Engineer: The target is a thioredoxin domain-containing protein from Clostridium sp., possibly just one domain of it.

Target sequence: MNKIVLITTKGCQGCHIMHCNIEQALENTKKKIEYVVKDIKYLTKDEKSKLNVSDFPTTLLYKDDKLTRQEVGTRPYIVIVRWFDIDFK

Starting nanobody, numbered sequentially along the chain: QVQLQESGGGLVQAGGSLRLSCAASGNIDSILLAGWYRQAPGKERELVAGITYAGRTKYADSVKGRFTISRDNAKNTVYLQMNSLKPEDTAVYYCAVSQTYYSGKKQSYDYWGQGTQVTVSS

Folding the sequences together gives this model.
């Protein structure tokens, strides 16, 4: 199971940018990927403690429920596609 | 949970216009895909229009050029502007949203509204 999660907060302009860039990356891959967005306020206490999210946006990649990548900030869609190629082989 | 409330349906003469609204409430900042479906009596429910968070749109061929889907992320509201209405557009119109987007798979919708009737008289 290939999954990308975007962690956001209210009023985050970079989160909007990263939303759009992730959508574009998903349009430019043949891999089957689940995409979910979560505001920080909806993370469980366990998720917050394990992930140590301190800045926004934060992007998480999971392969078979195992965290493979955690990145802060925005990236162009081509960088995100490269993440898919590396983490979702 | 996300709750959806449609509004804006009604009776209109052919050639007229209606604007449907779908207000989403609850845990709503994660809506990645929204759409409008319709179902006429005795027919299968069909996609009318869809829109992604980034604003990418899709339309049924039967409504292209006449209907416009849009969304206002600040209000968590999805709209369907219906122009040049025809009797064939008569149906119950349903709003649908998903909090998950799947690349490489047919999309499914997590939440559905109750529907709003649109009736177009000749």
């Amino acid at each position: 199971m290939n999954k990308i999660v975007l962690i956001t907060t209210k009023g985050c302009q970079g989160c909007h940018i990263m939303h759009c860039n992730i959508e574009q990356a998903l349009e430019n891959t043949k891999k089957k990927i689940e995409y979910v967005v979560k505001d920080i306020k909806y993370l469980t206490k366990d998720e917050k403690s394990k992930l140590n999210v301190s800045d926004f946006p934060t992007t998480l990649l999971y392969k078979d429920d195992k965290l493979t990548r955690q990145e802060v900030g925005t990236r162009p869609y081509i960088v995100i596609v490269r993440w898919f190629d590396i983490d979702f082989k | 949970q996300v709750q959806l409330q449609e509004s804006g349906g009604g009776l209109v003469q052919a050639g007229g216009s209606l604007r449907l609204s779908c207000a989403a409430s609850g845990n709503i900042d994660s809506i990645l895909l929204a759409g409008w479906y319709r179902q006429a009596p005795g027919k299968e429910r069909e996609l009318v229009a869809g829109i992604t968070y980034a604003g990418r749109t899709k339309y049924a061929d039967s409504v292209k050029g006449r209907f416009t889907i849009s969304r206002d992320n600040a209000k968590n509201t999805v709209y369907l502007q219906m122009n040049s209405l025809k009797p064939e557009d008569t149906a119950v119109y349903y709003c649908a949203v998903s909090q998950t987007y799947y690349s490489g798979k047919k999309q499914s919708y997590d939440y559905w509204g109750q529907g709003t009737q649109v009736t177009v008289s000749s």

Analyst: No binder here has been made or assayed, so all structures and outcomes are computed predictions.

Engineer: What does Y to T at position 53 of the binder do?

Analyst: The variant ranks lower than the starting design, which remains the parent. In CDR2, Y53 packs against the target's H16 and H19, hydrogen-bonds to H16, and bonds through its backbone to E23. Threonine keeps only the H19 packing. The binder's S30 and T52 gain contacts, but these apparently cannot replace a ring long enough to reach both histidines.

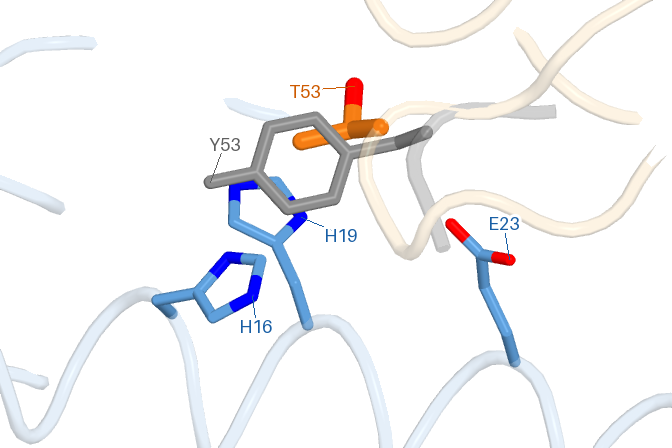
Y to T at position 53 near the target's H16, H19 and E23, with the old side chain gray, the new one orange and target residues blue. These views use one predicted model apiece and draw its polar contacts as dashes; the text follows the consensus of the predictions, so the two can differ.

Engineer: How about Y to D at position 101, in CDR3?

Analyst: Predicted affinity is far lower, and no reliable bound arrangement emerges. Y101 rests on the target's L26 and Y35, hydrogen-bonds to E27, and pairs backbone to backbone with Y35. Aspartate removes the aromatic surface and would put a negative charge near E27, either of which could explain the drop.

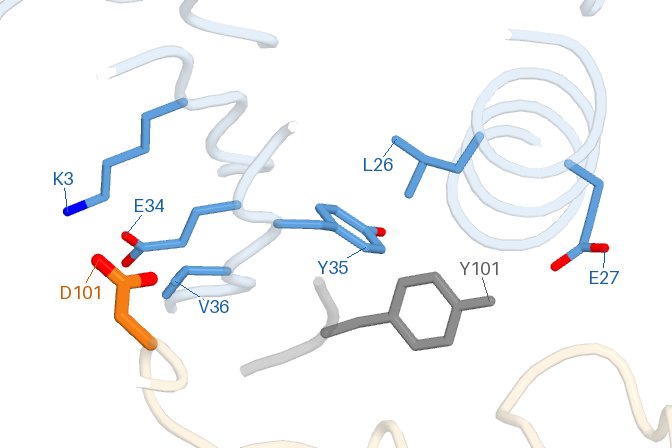
Y to D at position 101, overlaid on the parent's pose, with the target's L26, E27, E34 and Y35 among the residues drawn.

Engineer: And R to Q at position 56?

Analyst: That is inferior by the score. R56 in CDR2 only grazes the target's E23, Q24 and E27, and glutamine still grazes both glutamates. A positive charge may help beside this acidic helix even without close contact. The binder's L32 also trades the target's V36 for H19, so the cause is uncertain.

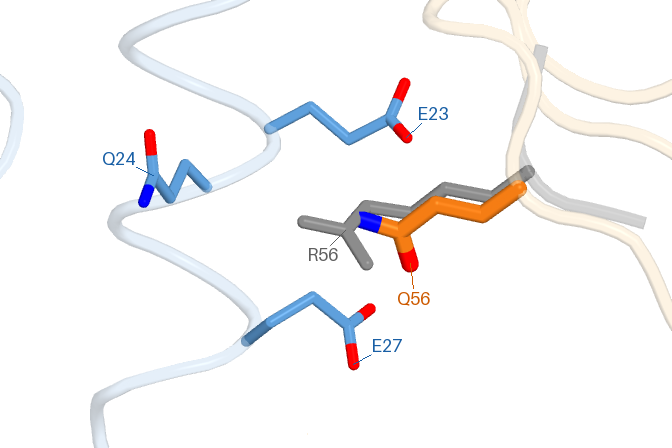
R to Q at position 56, beside the target's E23, Q24 and E27.

Engineer: What happens with L to F at position 32?

Analyst: It ranks lower. L32 in CDR1 lies on the target strand at Y35, V36 and V37. Phenylalanine keeps Y35 but leaves both valines for H19 and E23 on the helix. The binder's D29 and T52 gain packing, while its Y53 loses the backbone bond to E23. The ring may be too bulky to sit where leucine does.

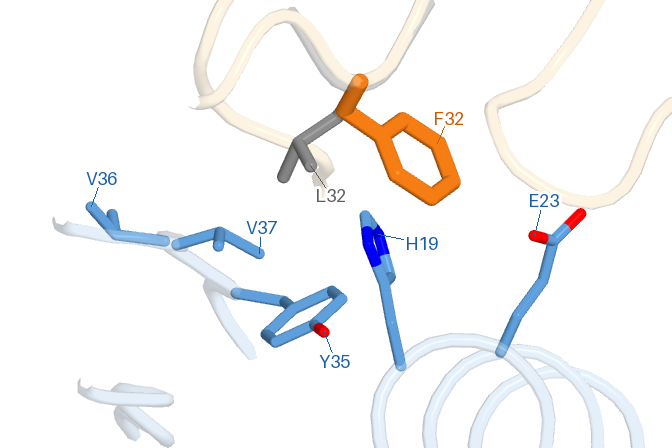
L to F at position 32, with the target's H19, E23, Y35, V36 and V37.

Engineer: Take two together: S to G at position 30 and S to A at position 103.

Analyst: Predicted affinity is higher, and this variant becomes the parent. Position 30 in CDR1 just brushes the target's V37 either way. In CDR3, alanine gives up serine's hydrogen bonds to the backbone of the target's K31 and I33, but keeps the L26 packing and the backbone pairing with I33. A methyl group may suit that leucine, or glycine may ease the CDR1 turn; neither mutation can take the credit alone.

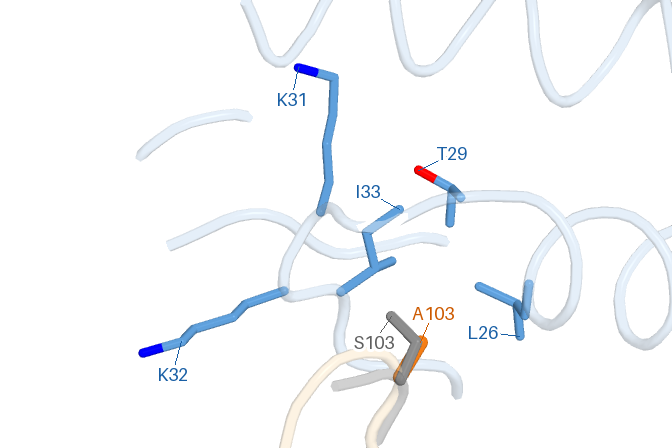
S to A at position 103, among the target's L26, T29, K31, K32 and I33.

Engineer: With those in place, what about Q to R at position 99?

Analyst: The variant is superior by the score, so R99 is carried forward. This CDR3 residue skims the target's Y35 and V36, and as arginine it skims V37 too. The binder's A54 gains packing on E23. Extra positive charge might suit the acidic site, but no salt bridge from R99 appears, and the contacts explain little.

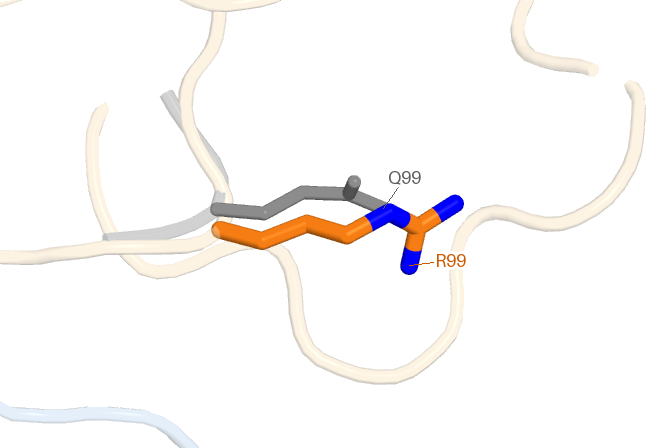
Q to R at position 99, with no target residue near enough to draw.

Engineer: What comes of L to M at position 32 with A to F at position 103?

Analyst: The pair ranks far lower, and the complex can no longer be modelled with confidence. In this parent, L32 touches the target's H19 as well as Y35 through V37, and A103 sits against L26. A phenyl ring could disrupt the backbone pairing with I33, though methionine may share the blame.

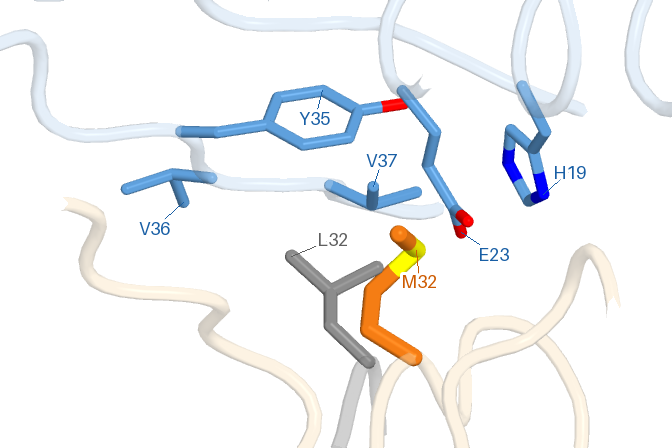
L to M at position 32, near the target's H19, E23, Y35, V36 and V37.

Engineer: And D to G at position 29 with T to H at position 100?

Analyst: Predicted affinity falls sharply. D29 in CDR1 forms a salt bridge with the target's K41 and packs on Y42, though it lies near the like-charged D39. Glycine holds no lasting contact. In CDR3, T100 packs on the target's E34 and V36; histidine keeps V36 and hydrogen-bonds to E34 instead. Lost contact, a looser CDR1 or an ill-fitting histidine could each contribute.

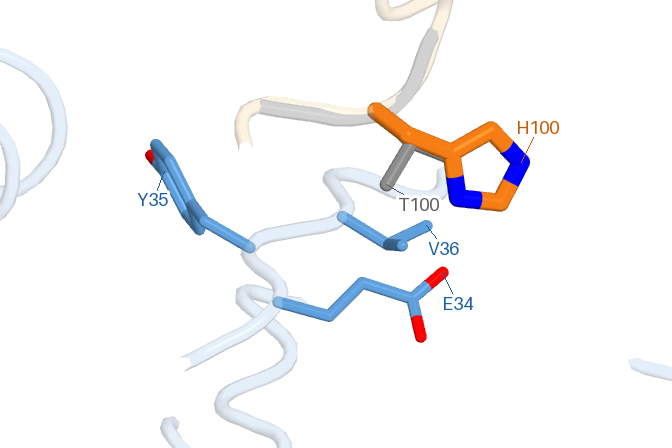
T to H at position 100, against the target's E34, Y35 and V36.

Engineer: What does D to Q at position 29 do by itself?

Analyst: It ranks about level with the parent, which keeps D29. Glutamine still packs on the target's Y42, although the binder's N27 stops doing so. Both the attraction to K41 and the repulsion from D39 disappear, and they may roughly cancel.

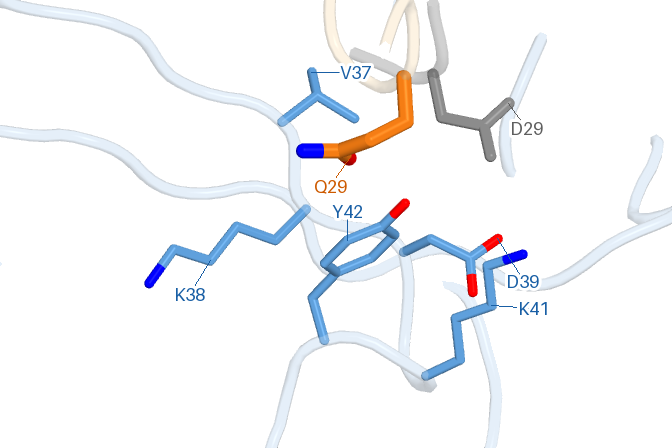
D to Q at position 29, alongside the target's V37, K38, D39, K41 and Y42.

Engineer: How does L to V at position 33 fare?

Analyst: It ranks higher and joins the parent. Neither side chain at this CDR1 position holds a steady contact with the target. The binder's D29 no longer sits close to the target's D39, so the smaller, branched valine may help indirectly by adjusting the loop.

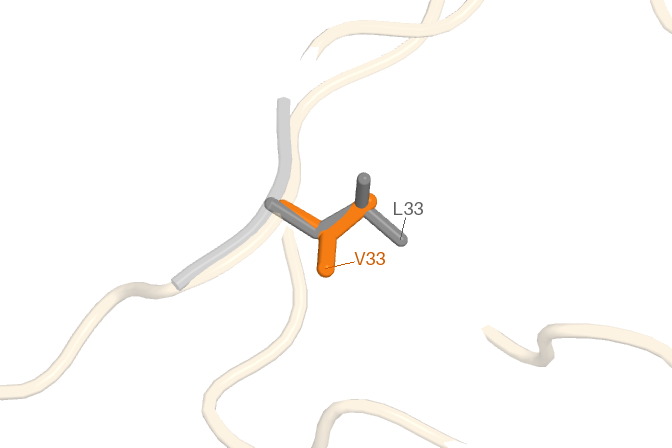
L to V at position 33, with no target residue close enough to show.

Engineer: Consider G to S at position 30 plus Y to E at position 102.

Analyst: That is far inferior by the score. Position 30 has the same faint contact with the target's V37. Y102 in CDR3 packs on the target's E34, whereas glutamate loses that and only grazes I33. Replacing a ring with an acid beside another acid is a plausible cause, but the serine's share cannot be separated.

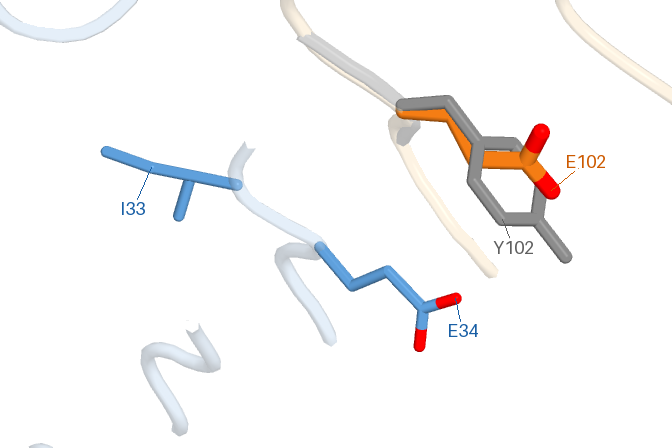
Y to E at position 102, next to the target's I33 and E34.

Engineer: What about D to S at position 29 with G to S at position 30?

Analyst: Predicted affinity is lower. The binder's S29 still packs on the target's Y42, and now packs on D39 and bonds to its backbone, but the K41 salt bridge and a hydrogen bond to Y42 are gone. S30 slips away from V37. Since glutamine at 29 loses the bridge without penalty, the shorter side chain or the missing glycine may matter more.

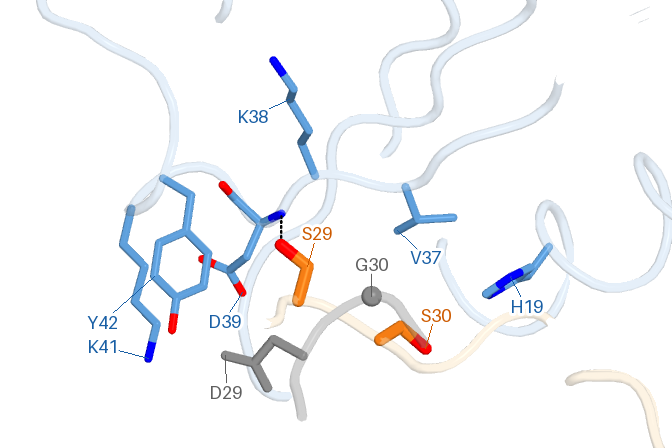
D to S at position 29 and G to S at position 30, with the target's H19, V37, K38, D39, K41 and Y42.

Engineer: And N to W at position 27?

Analyst: The ranking is essentially unchanged, so N27 stays. At this CDR1 position, tryptophan retains the hydrogen bond to the target's Y42 and adds packing against it. Meanwhile the binder's D29 loses its salt bridge with K41, perhaps offsetting the added surface.

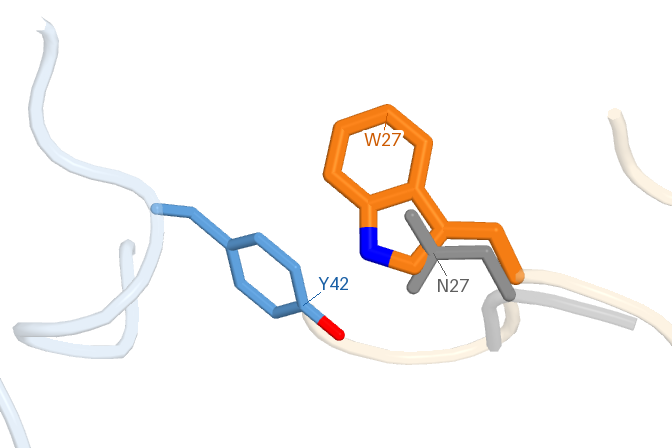
N to W at position 27, beside the target's Y42.

Engineer: What follows from L to N at position 32?

Analyst: Predicted affinity is about the same, and the parent keeps leucine. Asparagine lets go of the target's H19 and V36, still packs on Y35 and V37, and hydrogen-bonds to the Y35 backbone. The binder's R56 switches its salt bridge from E27 to E23, while D29 moves toward D39 and loses its bond to Y42. A polar residue of similar size can apparently trade packing for a bond to the strand.

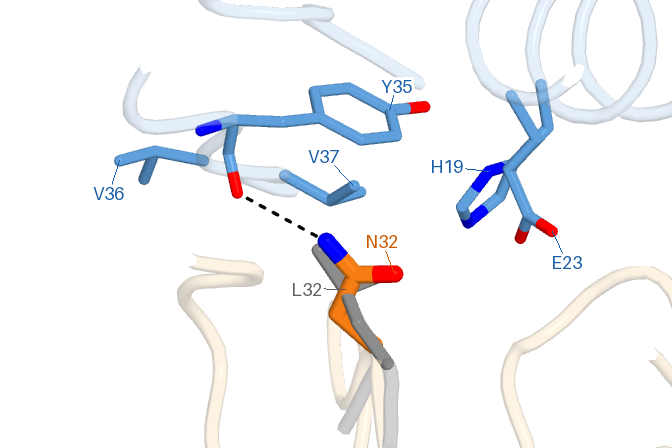
L to N at position 32, with the target's H19, E23, Y35, V36 and V37.

Engineer: How does A to Y at position 103 compare?

Analyst: It ranks far lower. Tyrosine keeps the target's L26 and the backbone pairing with I33, and even adds packing on E27. However, the binder's R56 and K105 lose their salt bridges to E27 and E34, and its D29 loses the Y42 bond and approaches D39. A large ring here seems to shift the wider interface.

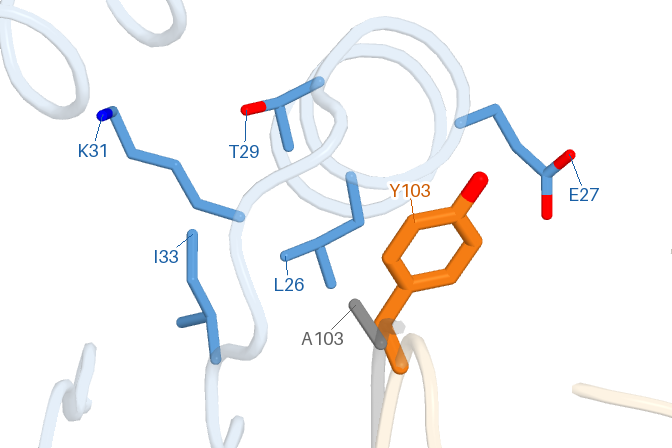
A to Y at position 103, among the target's L26, E27, T29, K31 and I33.

Engineer: What about L to Y at position 32 together with G to T at position 104?

Analyst: The variant is much inferior by the score, with no dependable placement on the target. Tyrosine brings a ring to L32's spot between the target's helix and strand, where phenylalanine also ranks lower. G104 in CDR3 only brushes the target's K31 and K32, but may allow a turn that threonine resists. Either mutation could be responsible.

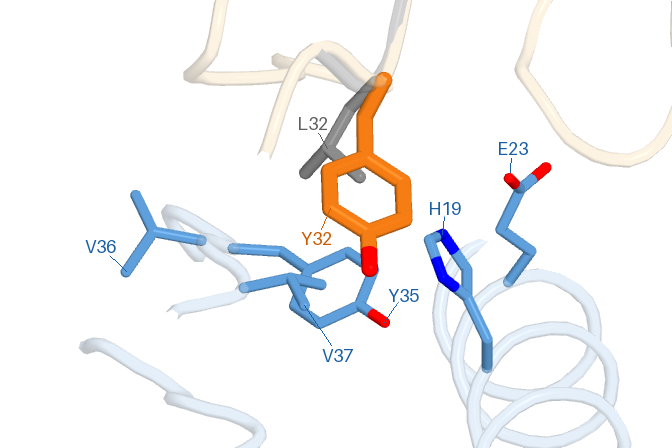
L to Y at position 32, overlaid on the parent's pose, near the target's H19, E23, Y35, V36 and V37.

Engineer: And A to V at position 54?

Analyst: It ties, roughly, with the parent, so alanine remains. Both residues at this CDR2 position pack on the target's C20 and E23 and bond to E23 through the backbone. Valine also reaches H19, and the binder's R56 gains a salt bridge with E23, but its Y53 loses the hydrogen bond to H16. Those changes appear to balance.

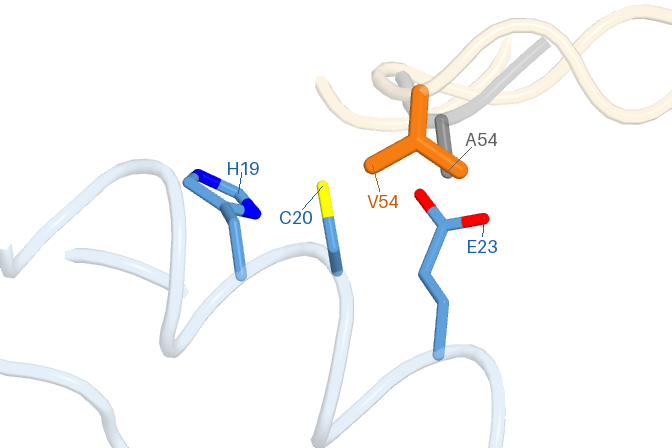
A to V at position 54, against the target's H19, C20 and E23.

Engineer: What is the effect of Y to T at position 53 with A to L at position 103?

Analyst: Predicted affinity is far lower, and the binding geometry becomes uncertain. Threonine removes the ring that spans the target's H16 and H19, already unfavorable in the starting design. Leucine adds bulk beside the target's L26 and I33, which may compound the loss, though its own effect is not isolated.

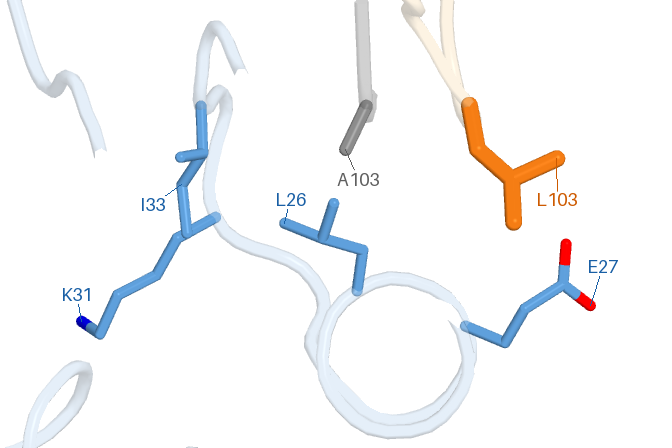
A to L at position 103, overlaid on the parent's pose, with the target's L26, E27, K31 and I33.

Engineer: How about T to R at position 52?

Analyst: This ranks lower. T52 in CDR2 packs on and hydrogen-bonds to the target's E23. Arginine reaches past it to pack on and form a salt bridge with E27, while the binder's A103 gains packing on I33. The parent's R56 already pairs with E27, so a second bridge may be worth less than the short bond to E23.

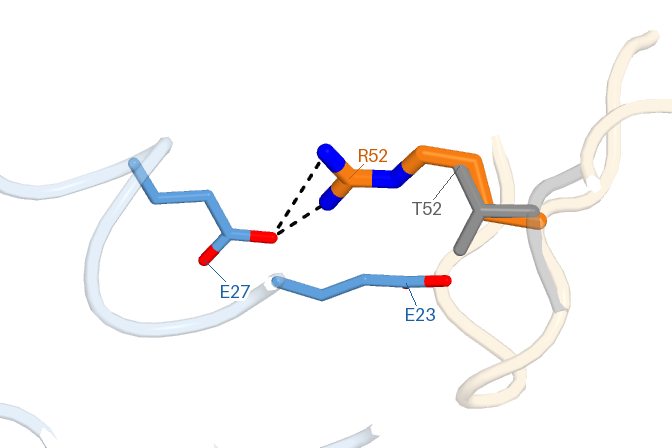
T to R at position 52, near the target's E23 and E27.

Engineer: Which design is best overall?

Analyst: The one combining S to G at position 30, L to V at position 33, Q to R at position 99 and S to A at position 103. It ranks far higher than the start, and its interface is predicted with confidence.

Final sequence: QVQLQESGGGLVQAGGSLRLSCAASGNIDGILVAGWYRQAPGKERELVAGITYAGRTKYADSVKGRFTISRDNAKNTVYLQMNSLKPEDTAVYYCAVSRTYYAGKKQSYDYWGQGTQVTVSS

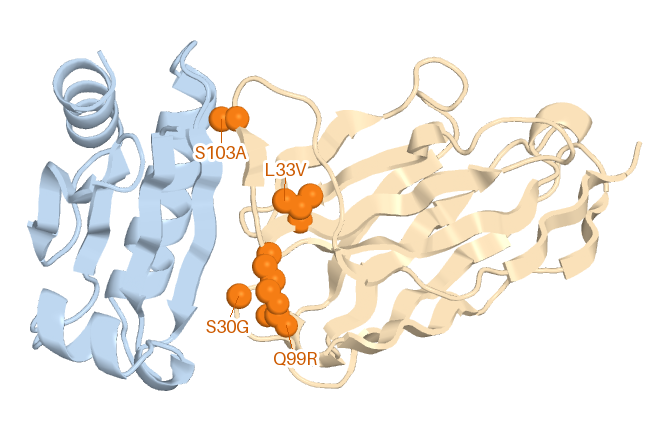
The final complex, with the target pale blue, the binder pale orange and the side chains that differ from the start as orange spheres.

Engineer: So what does this target want from a binder?

Analyst: The predictions favor a binder that holds both the helix from H16 to E27 and the strand from I33 to V37. On the helix, CDR2 supplies aromatic Y53 for the histidines, short polar T52 for E23, small hydrophobic alanine or valine at 54, and positive R56 near E27.

On the strand, the binder's Y101 and A103 pair their backbones with the target's Y35 and I33, and both pack on L26. The predictions favor a ring at 101 and a small side chain at 103, with T100, Y102 and K105 meeting the target's E34. In CDR1, medium-sized leucine or asparagine suits position 32, while 27 and 29 tolerate some variety beside the target's Y42. V33 and R99 are favored despite little direct contact, and G30 is supported only in combinations.

The things to avoid are rings at 32, bulk at 103, a long arginine at 52, and acids in place of the CDR3 tyrosines, with the evidence at 102 coming only from a pair. An added contact is no guarantee of higher predicted affinity when it displaces others.